The target is an MqsA family antitoxin from a type II toxin-antitoxin system of Oscillospiraceae. Its sequence, which may be one domain of the protein, is: MTCYLCNGNYKQSTTTHFVDLKKCMVIVKHVPCWECEQCGEIVYDDAVAERLDAIIKQVAEMMTEIAVVEYTDSKAA

The binder is a nanobody that starts as: ELQLVESGGGLVQAGGSLTVSCAASGFEFSYYPMGWSRQAPGKERELVAYISRTGRTLYEDTVKGRFTISRDNAKNTLYLQMNSLKPEDTAMYYCARLNGAKGDPPWWGQGTQVTVSG

Structure prediction before any mutation:
Amino acid sequence: MTCYLCNGNYKQSTTTHFVDLKKCMVIVKHVPCWECEQCGEIVYDDAVAERLDAIIKQVAEMMTEIAVVEYTDSKAA
Amino acid sequence: ELQLVESGGGLVQAGGSLTVSCAASGFEFSYYPMGWSRQAPGKERELVAYISRTGRTLYEDTVKGRFTISRDNAKNTLYLQMNSLKPEDTAMYYCARLNGAKGDPPWWGQGTQVTVSG
């Protein structure tokens, strides 16, 4: 699959996602992503974006000014 | 549910300007690259403007210099400012949520009609 910006190829990679919310900052490490080999553009699959959002919302409920967490998939119970 | 709702289309004279908007809901807007596609009668849909999740932009050659894509992640809204409109820009304009690598095809709304007379 080709990059929208530069027509390079995407490779599977991981990235650190930073979000500055109003009352806290959240850093999520090792988020799965596609990274363009040529220009470095980062895109997420839909499932990853949804899971990343869920992680951030859960952490934001923990009355903390800053949090650094690891990306995790849902676990089987 | 995922929704993209375009608005702001209409009839405008050649040389005029128009801004179309897209309200996004049902997903976290800031995680996705976005774009505007258009489809004129009898033509294939074409992506005319792209904006990455971090604000980098790309334009199709025939609109470069005349169209400006922008996003407001706080309002979950995508914009396309269209200047110096030509009759050839007449089309249905669709807001598109784009995925980069694989998985789901682009998601788009029902579109807003832009008609340029003259």

The target's site spans an acidic helix bearing D46, A49, L52 and D53, strand residues including W34 and E41 to V43, and loop residues including Y4, L5, Y44 and D45. Numbering runs sequentially along each chain, with no antibody scheme. Every structure and binding effect described here is computed, not measured.

Would R56->I/D104->S/W107->Y hurt how the starting binder sticks to the target? Yes, it is predicted to hurt. Binder R56, in CDR2, lies against target L5 and forms a salt bridge with E41, which isoleucine cannot do. The other two positions, in CDR3, contribute little contact at the start. Losing the charge is a plausible cause, but the variant cannot be placed reliably, and the start remains the current lead.

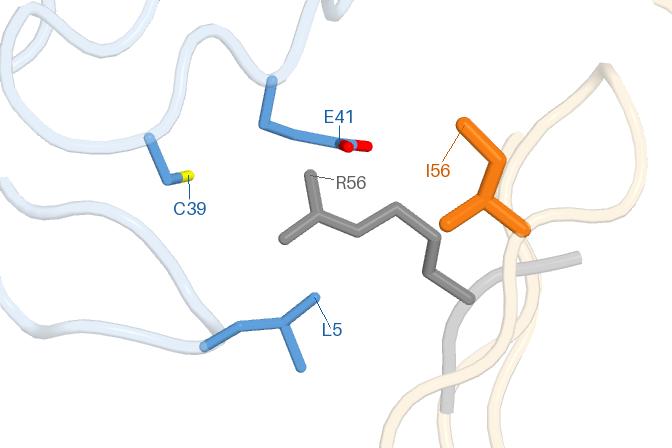
R56->I, with the old side chain in gray, the new one in orange, and target L5, C39 and E41 in blue. These views use one predicted model apiece and draw its polar contacts as dashes; the text counts only contacts that most of the models share.

With Y31->L/N99->G, is binding tightened or loosened? Tightened, by the look of the prediction, and both edits carry forward. In CDR1, leucine keeps the tyrosine's contacts with target A49, L52 and D53 while giving up H17 and Y44. Glycine removes a CDR3 side chain that only grazed the target, and binder Y32 loses its hydrogen bond to target D46. These losses do not explain the gain.

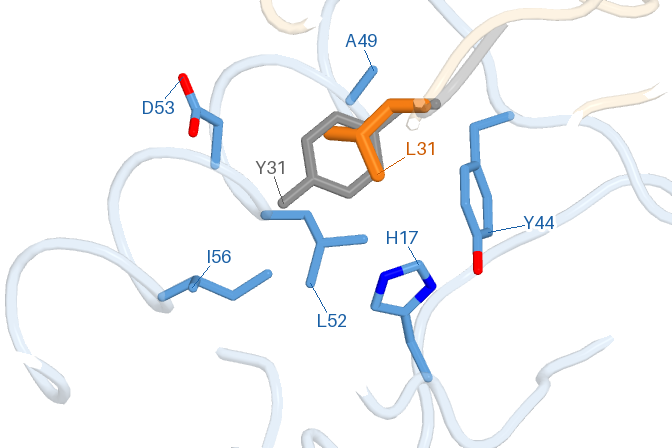
Y31->L beside target H17, Y44, A49, L52 and D53.

Does P33->I/R56->K/T57->I weaken binding? No, it is predicted to strengthen it, and this becomes the current lead. Binder I33 rests against target Y4 and V43, where proline hardly reached, and the backbone of binder G99 gains a hydrogen bond to Y4. Lysine loses the arginine's salt bridge to target E41, while position 57 stays peripheral. Better packing at 33 may outweigh that loss, though this trial does not isolate it.

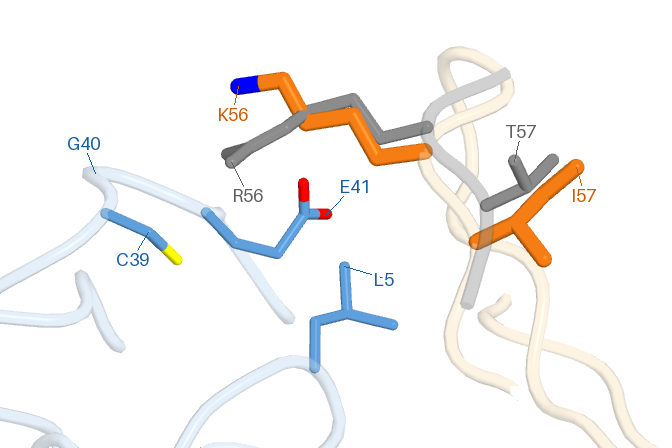
R56->K/T57->I near target L5, C39 and E41.

Does the reversal K56->R help or hurt? Neither, as computed, so lysine stays. Arginine regains the salt bridge to target E41, contact with L5 and a hydrogen bond to the C39 backbone. The extra contacts bring no evident advantage, suggesting that either positive side chain serves.

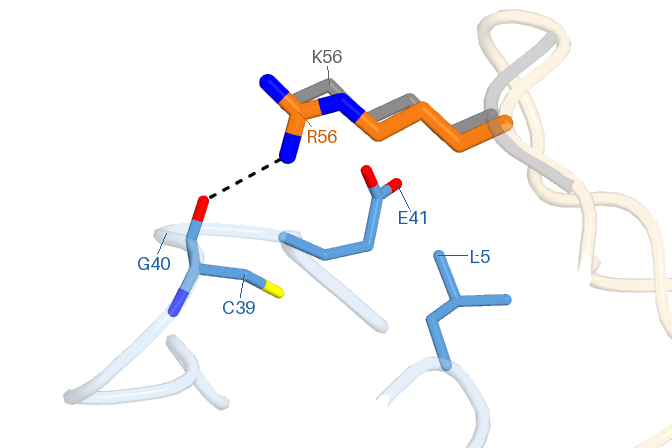
K56->R near target L5, C39 and E41.

How is the thermodynamic favourability of binding affected by L31->Y/I33->P/A101->S? It is predicted to fall sharply. Tyrosine adds a hydrogen bond to target D53 and serine adds one to D45, but serine loses the alanine's contact with target Y10. Proline gives up the packing against target Y4 and V43, and binder G99 loses its bond to Y4. The new polar contacts apparently cannot repay these losses.

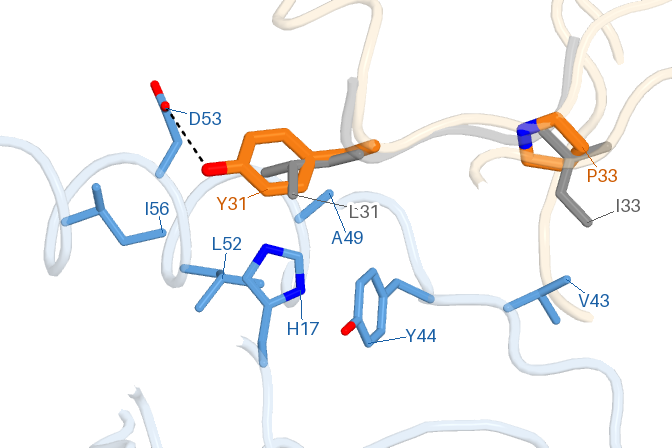
L31->Y/I33->P with target H17, V43, A49 and D53.

Would Y50->F/K56->F/G100->L hurt the binder's hold? Yes, badly, in the prediction, and no dependable binding arrangement emerges. In the current lead, Y50 meets target Y4, K56 sits near target E41, and G100 skims target W34 and the stretch from V43 to D46. Leucine may not fit so close to that surface, although the other edits could share the blame.

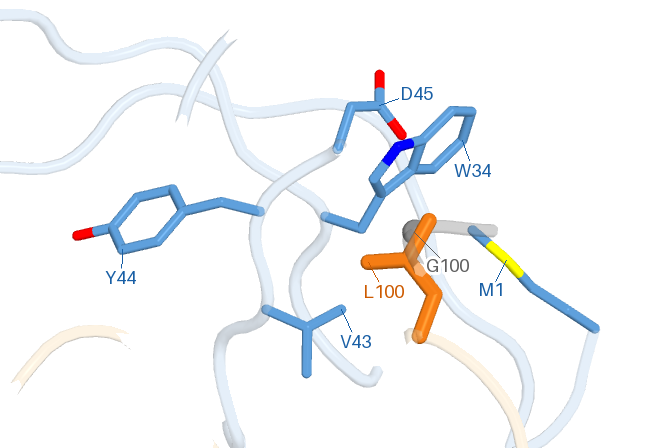
G100->L among target M1, W34, V43, Y44 and D45.

With L31->Y/D104->G, is binding tightened or loosened? Greatly loosened, as modelled. Tyrosine again reaches target H17 and hydrogen bonds to D53. Glycine, however, loses the aspartate's hydrogen bond to the target D46 backbone, while binder E28 and A101 slip away from target D53 and Y10, respectively. Either edit could be responsible.

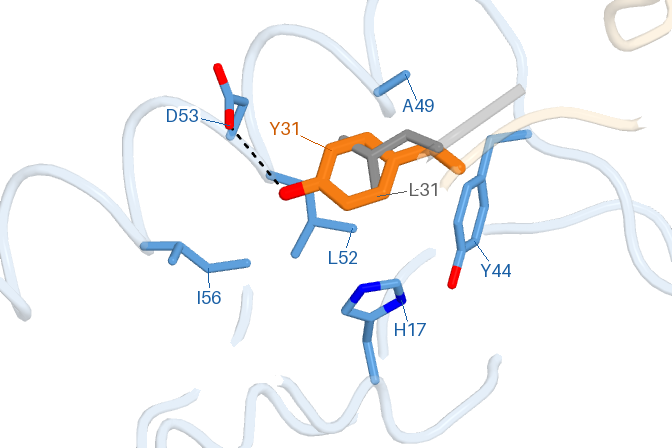
L31->Y beside target H17, A49, L52 and D53.

Does L31->H/R97->L weaken binding? Yes, it is expected to weaken it greatly. Histidine puts a polar ring where leucine lay along the target helix, and removing binder R97 eliminates the charge that pairs with target D46. That salt bridge may matter on such an acidic surface, but the edits come together and the variant's placement is uncertain.

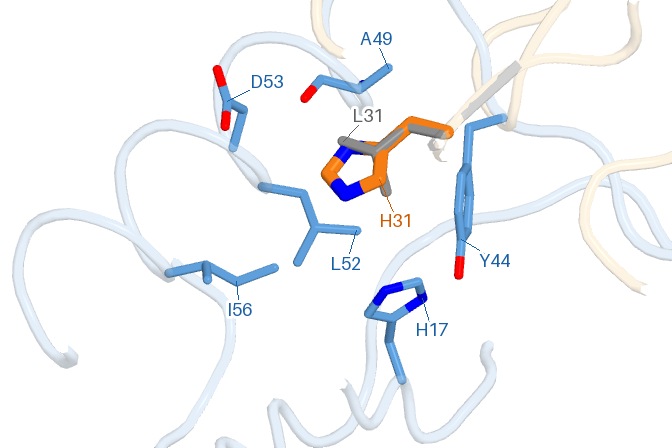
L31->H, laid onto the current lead's pose, near target A49, L52 and D53.

Does Y32->V/G100->H help or hurt? It hurts predicted binding severely, leaving no trustworthy model of the complex. Binder Y32 covers target D46 and A49, which the shorter valine may not reach. Histidine also demands room that glycine never needed, so lost contact and crowding are both possible.

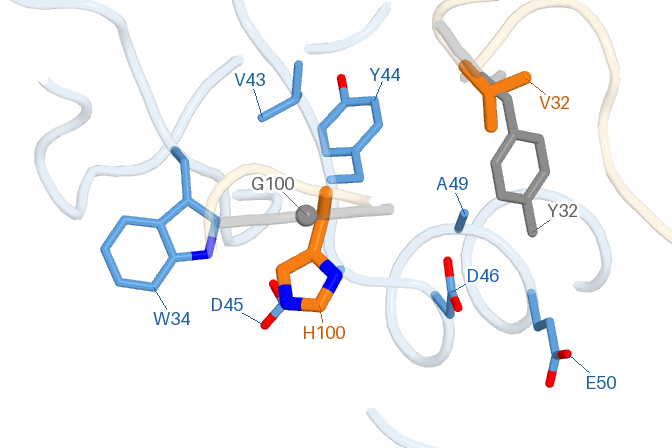
Y32->V/G100->H with target W34, D45, D46 and A49.

How does D104->K affect the favourability of binding? It goes down in the calculation. Binder D104 sits near the negative charges of target D45 and D46, so lysine might seem a natural partner. Yet it only brushes D46, the hydrogen bond to that residue's backbone disappears, and binder A101 loses target Y10. The aspartate's fit seems to count for more than its unfavourable charge.

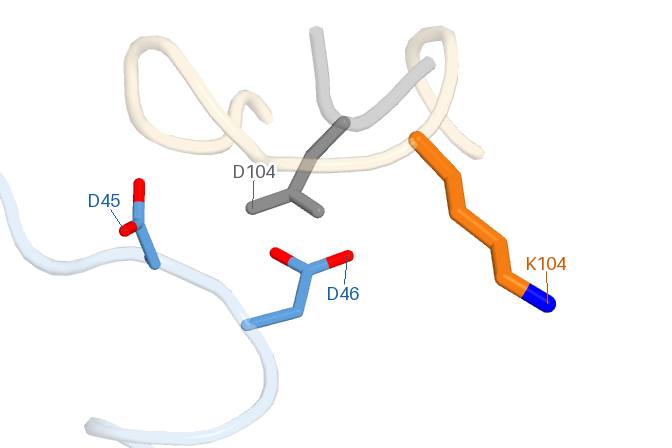
D104->K beside target D45 and D46.

Would I33->Y hurt how the binder sticks? No, it is actually predicted to help, and it joins the current lead. Tyrosine keeps the contacts with target Y4 and V43, extends to L5 and I42, and hydrogen bonds to E41 and the I42 backbone. Binder S52 loses its own bond to E41. A ring tipped with a hydroxyl appears well suited to this patch, which mixes greasy side chains with polar partners.

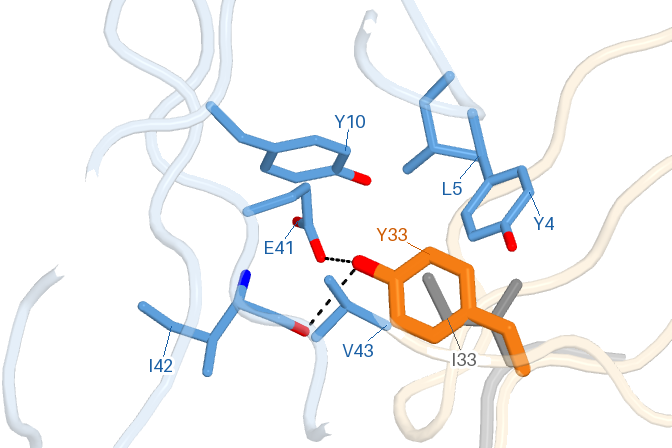
I33->Y among target Y4, L5, E41, I42 and V43.

With E28->T/G99->Q, is binding tightened or loosened? Much loosened, the prediction says. Threonine replaces a like-charge encounter with a hydrogen bond to target D53, and glutamine bonds to target D46. Both look attractive, but the backbone bond from position 99 to target Y4 vanishes, binder Y33 loses target I42, and binder L31 loses target D53. A side chain at 99 may shift the neighbouring contacts.

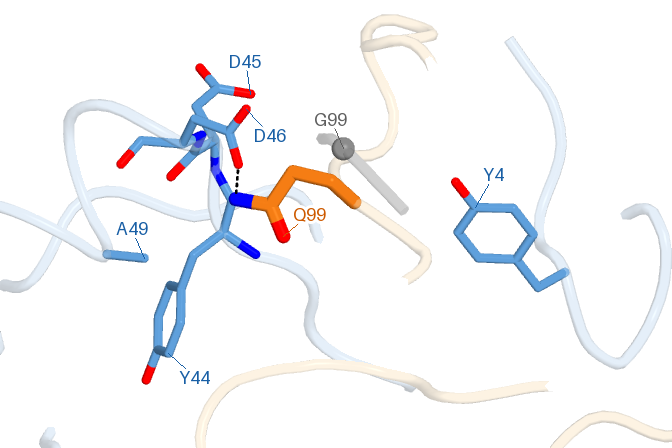
G99->Q near target Y4, Y44, D45 and D46.

Does Y33->I/G99->R weaken binding? Yes, by a wide computed margin. Isoleucine surrenders the tyrosine's hydrogen bonds and broader reach. Arginine gains a salt bridge to target D46, but the bond to target Y4 goes, as do the backbone bonds from binder A101 and K102 to target D45. This suggests that CDR3 sits less well, on top of the loss at 33.

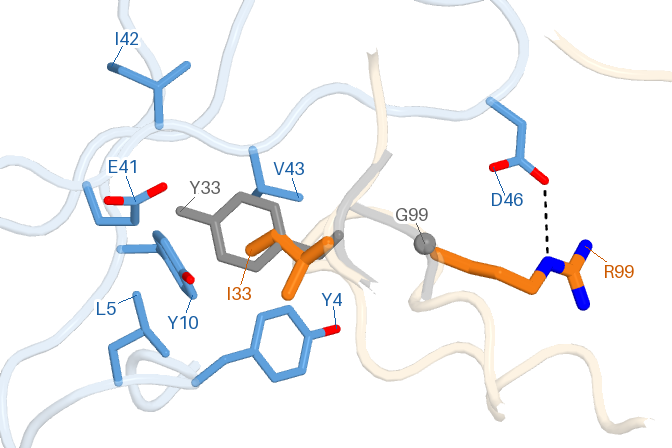
Y33->I/G99->R with target Y4, E41, I42, V43 and D46.

Does R53->S/G99->N help or hurt? It is predicted to hurt a great deal. Serine is probably too short to replace binder R53 against target Y44, and asparagine may disturb the backbone shape that lets G99 bond to target Y4. The variant has no reliable placement to confirm either idea.

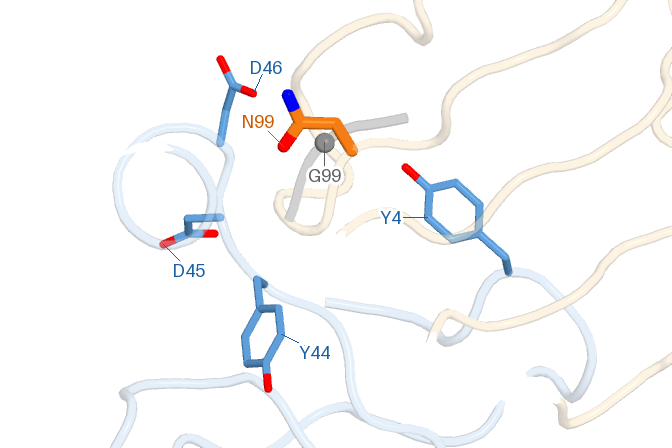
G99->N near target Y4, Y44, D45 and D46.

What happens to the favourability of binding with L31->W/Y33->R? It drops steeply, as modelled. Tryptophan spreads to target H17 and I56, while arginine bonds to target Y10 but abandons L5, E41 and I42. Binder Y50 picks up target L5 and E41, yet binder E28, R53 and K56 all lose packing. The long or bulky replacements seem to rearrange the interface for the worse.

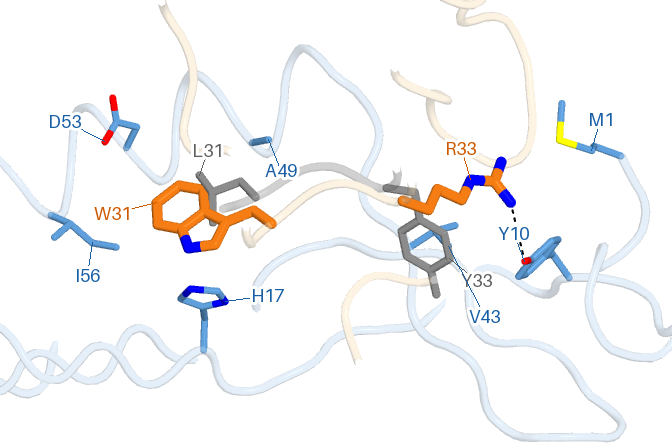
L31->W/Y33->R with target Y10, H17, V43, D53 and I56.

Would E28->D/Y50->T hurt the binder's grip? No, no real effect is predicted, and the current lead stays. Aspartate keeps both the contact and the like-charge pairing with target D53, and threonine still meets target Y4. Binder position 50 apparently does not need an aromatic ring.

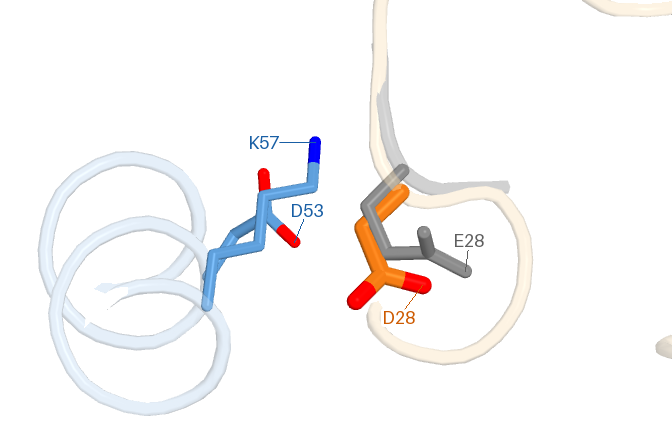
E28->D beside target D53 and K57.

With K56->I/G100->N, is binding tightened or loosened? Far looser, by prediction, with no convincing bound arrangement. In the current lead, K56 forms a salt bridge with target E41, which isoleucine cannot keep. Asparagine adds bulk where G100 passes close to the target. Either change could do the damage.

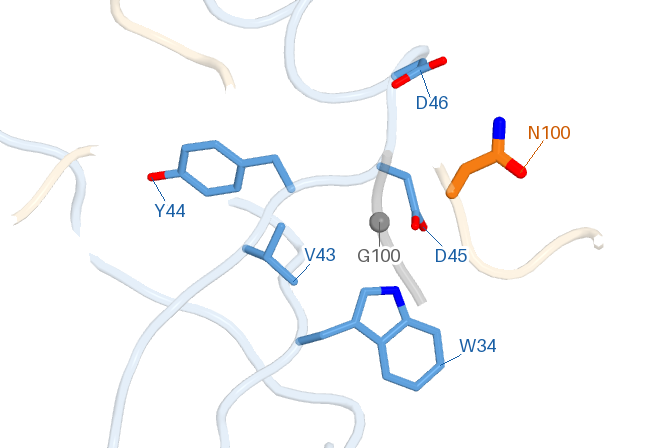
G100->N, laid onto the current lead's pose, near target W34, Y44 and D45.

Does Y50->T/G100->N weaken binding? Yes, the predicted loss is large. Threonine still touches target Y4 and was tolerated earlier, which points to the asparagine. It hydrogen bonds to target D45, but binder A101 loses its backbone bond to that residue and binder Y33 loses target L5. A side chain at 100 seems to displace more than it supplies.

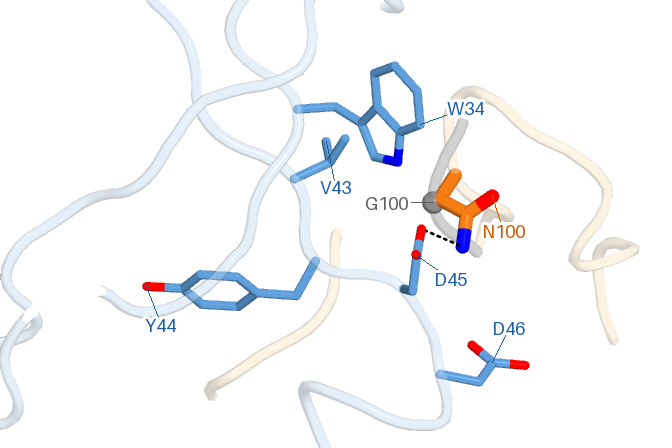
G100->N among target W34, V43, Y44, D45 and D46.

The best design of the series carries Y31->L/P33->Y/R56->K/T57->I/N99->G. It is predicted to bind far better than the start, with a confidently modelled interface. Its sequence is: ELQLVESGGGLVQAGGSLTVSCAASGFEFSLYYMGWSRQAPGKERELVAYISRTGKILYEDTVKGRFTISRDNAKNTLYLQMNSLKPEDTAMYYCARLGGAKGDPPWWGQGTQVTVSG

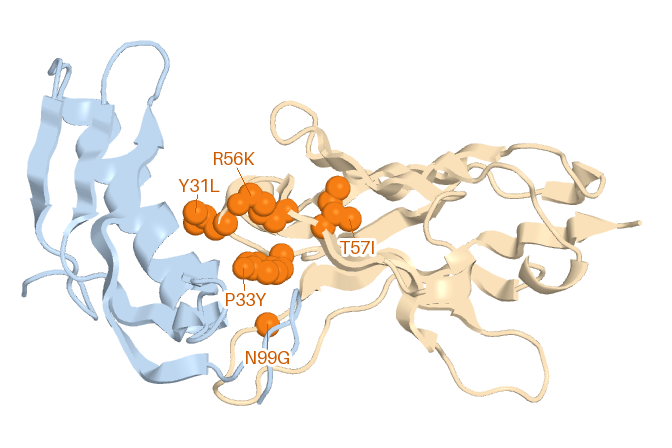
The whole final complex, with the target in pale blue, the binder in pale orange, and side chains that differ from the start as orange spheres.

Against this target, the predictions favour tyrosine at binder position 33, where it packs among target Y4, L5, I42 and V43 and hydrogen bonds to the strand. They favour leucine at 31 against the target helix, although the ring-bearing alternatives only appear alongside other edits. In CDR3 they favour glycine at 99 and 100, which probably lets the loop's backbone bond to target Y4 and D45 while binder A101 nestles against target M1, Y10 and W34. Aspartate is preferred at 104 despite its acidic neighbours.

The best design also keeps Y32 and a positive R97 against target D46, R53 against target Y44, and a positive residue at 56 near target E41, though the need for each is not shown separately. Binder position 50 tolerates threonine, and 28 accepts either acid. The predictions argue against adding side chains at the two glycines, swapping the salt-bridging residues for hydrophobic ones, and gaining a new hydrogen bond or charge pair at the expense of the close backbone fit of CDR3.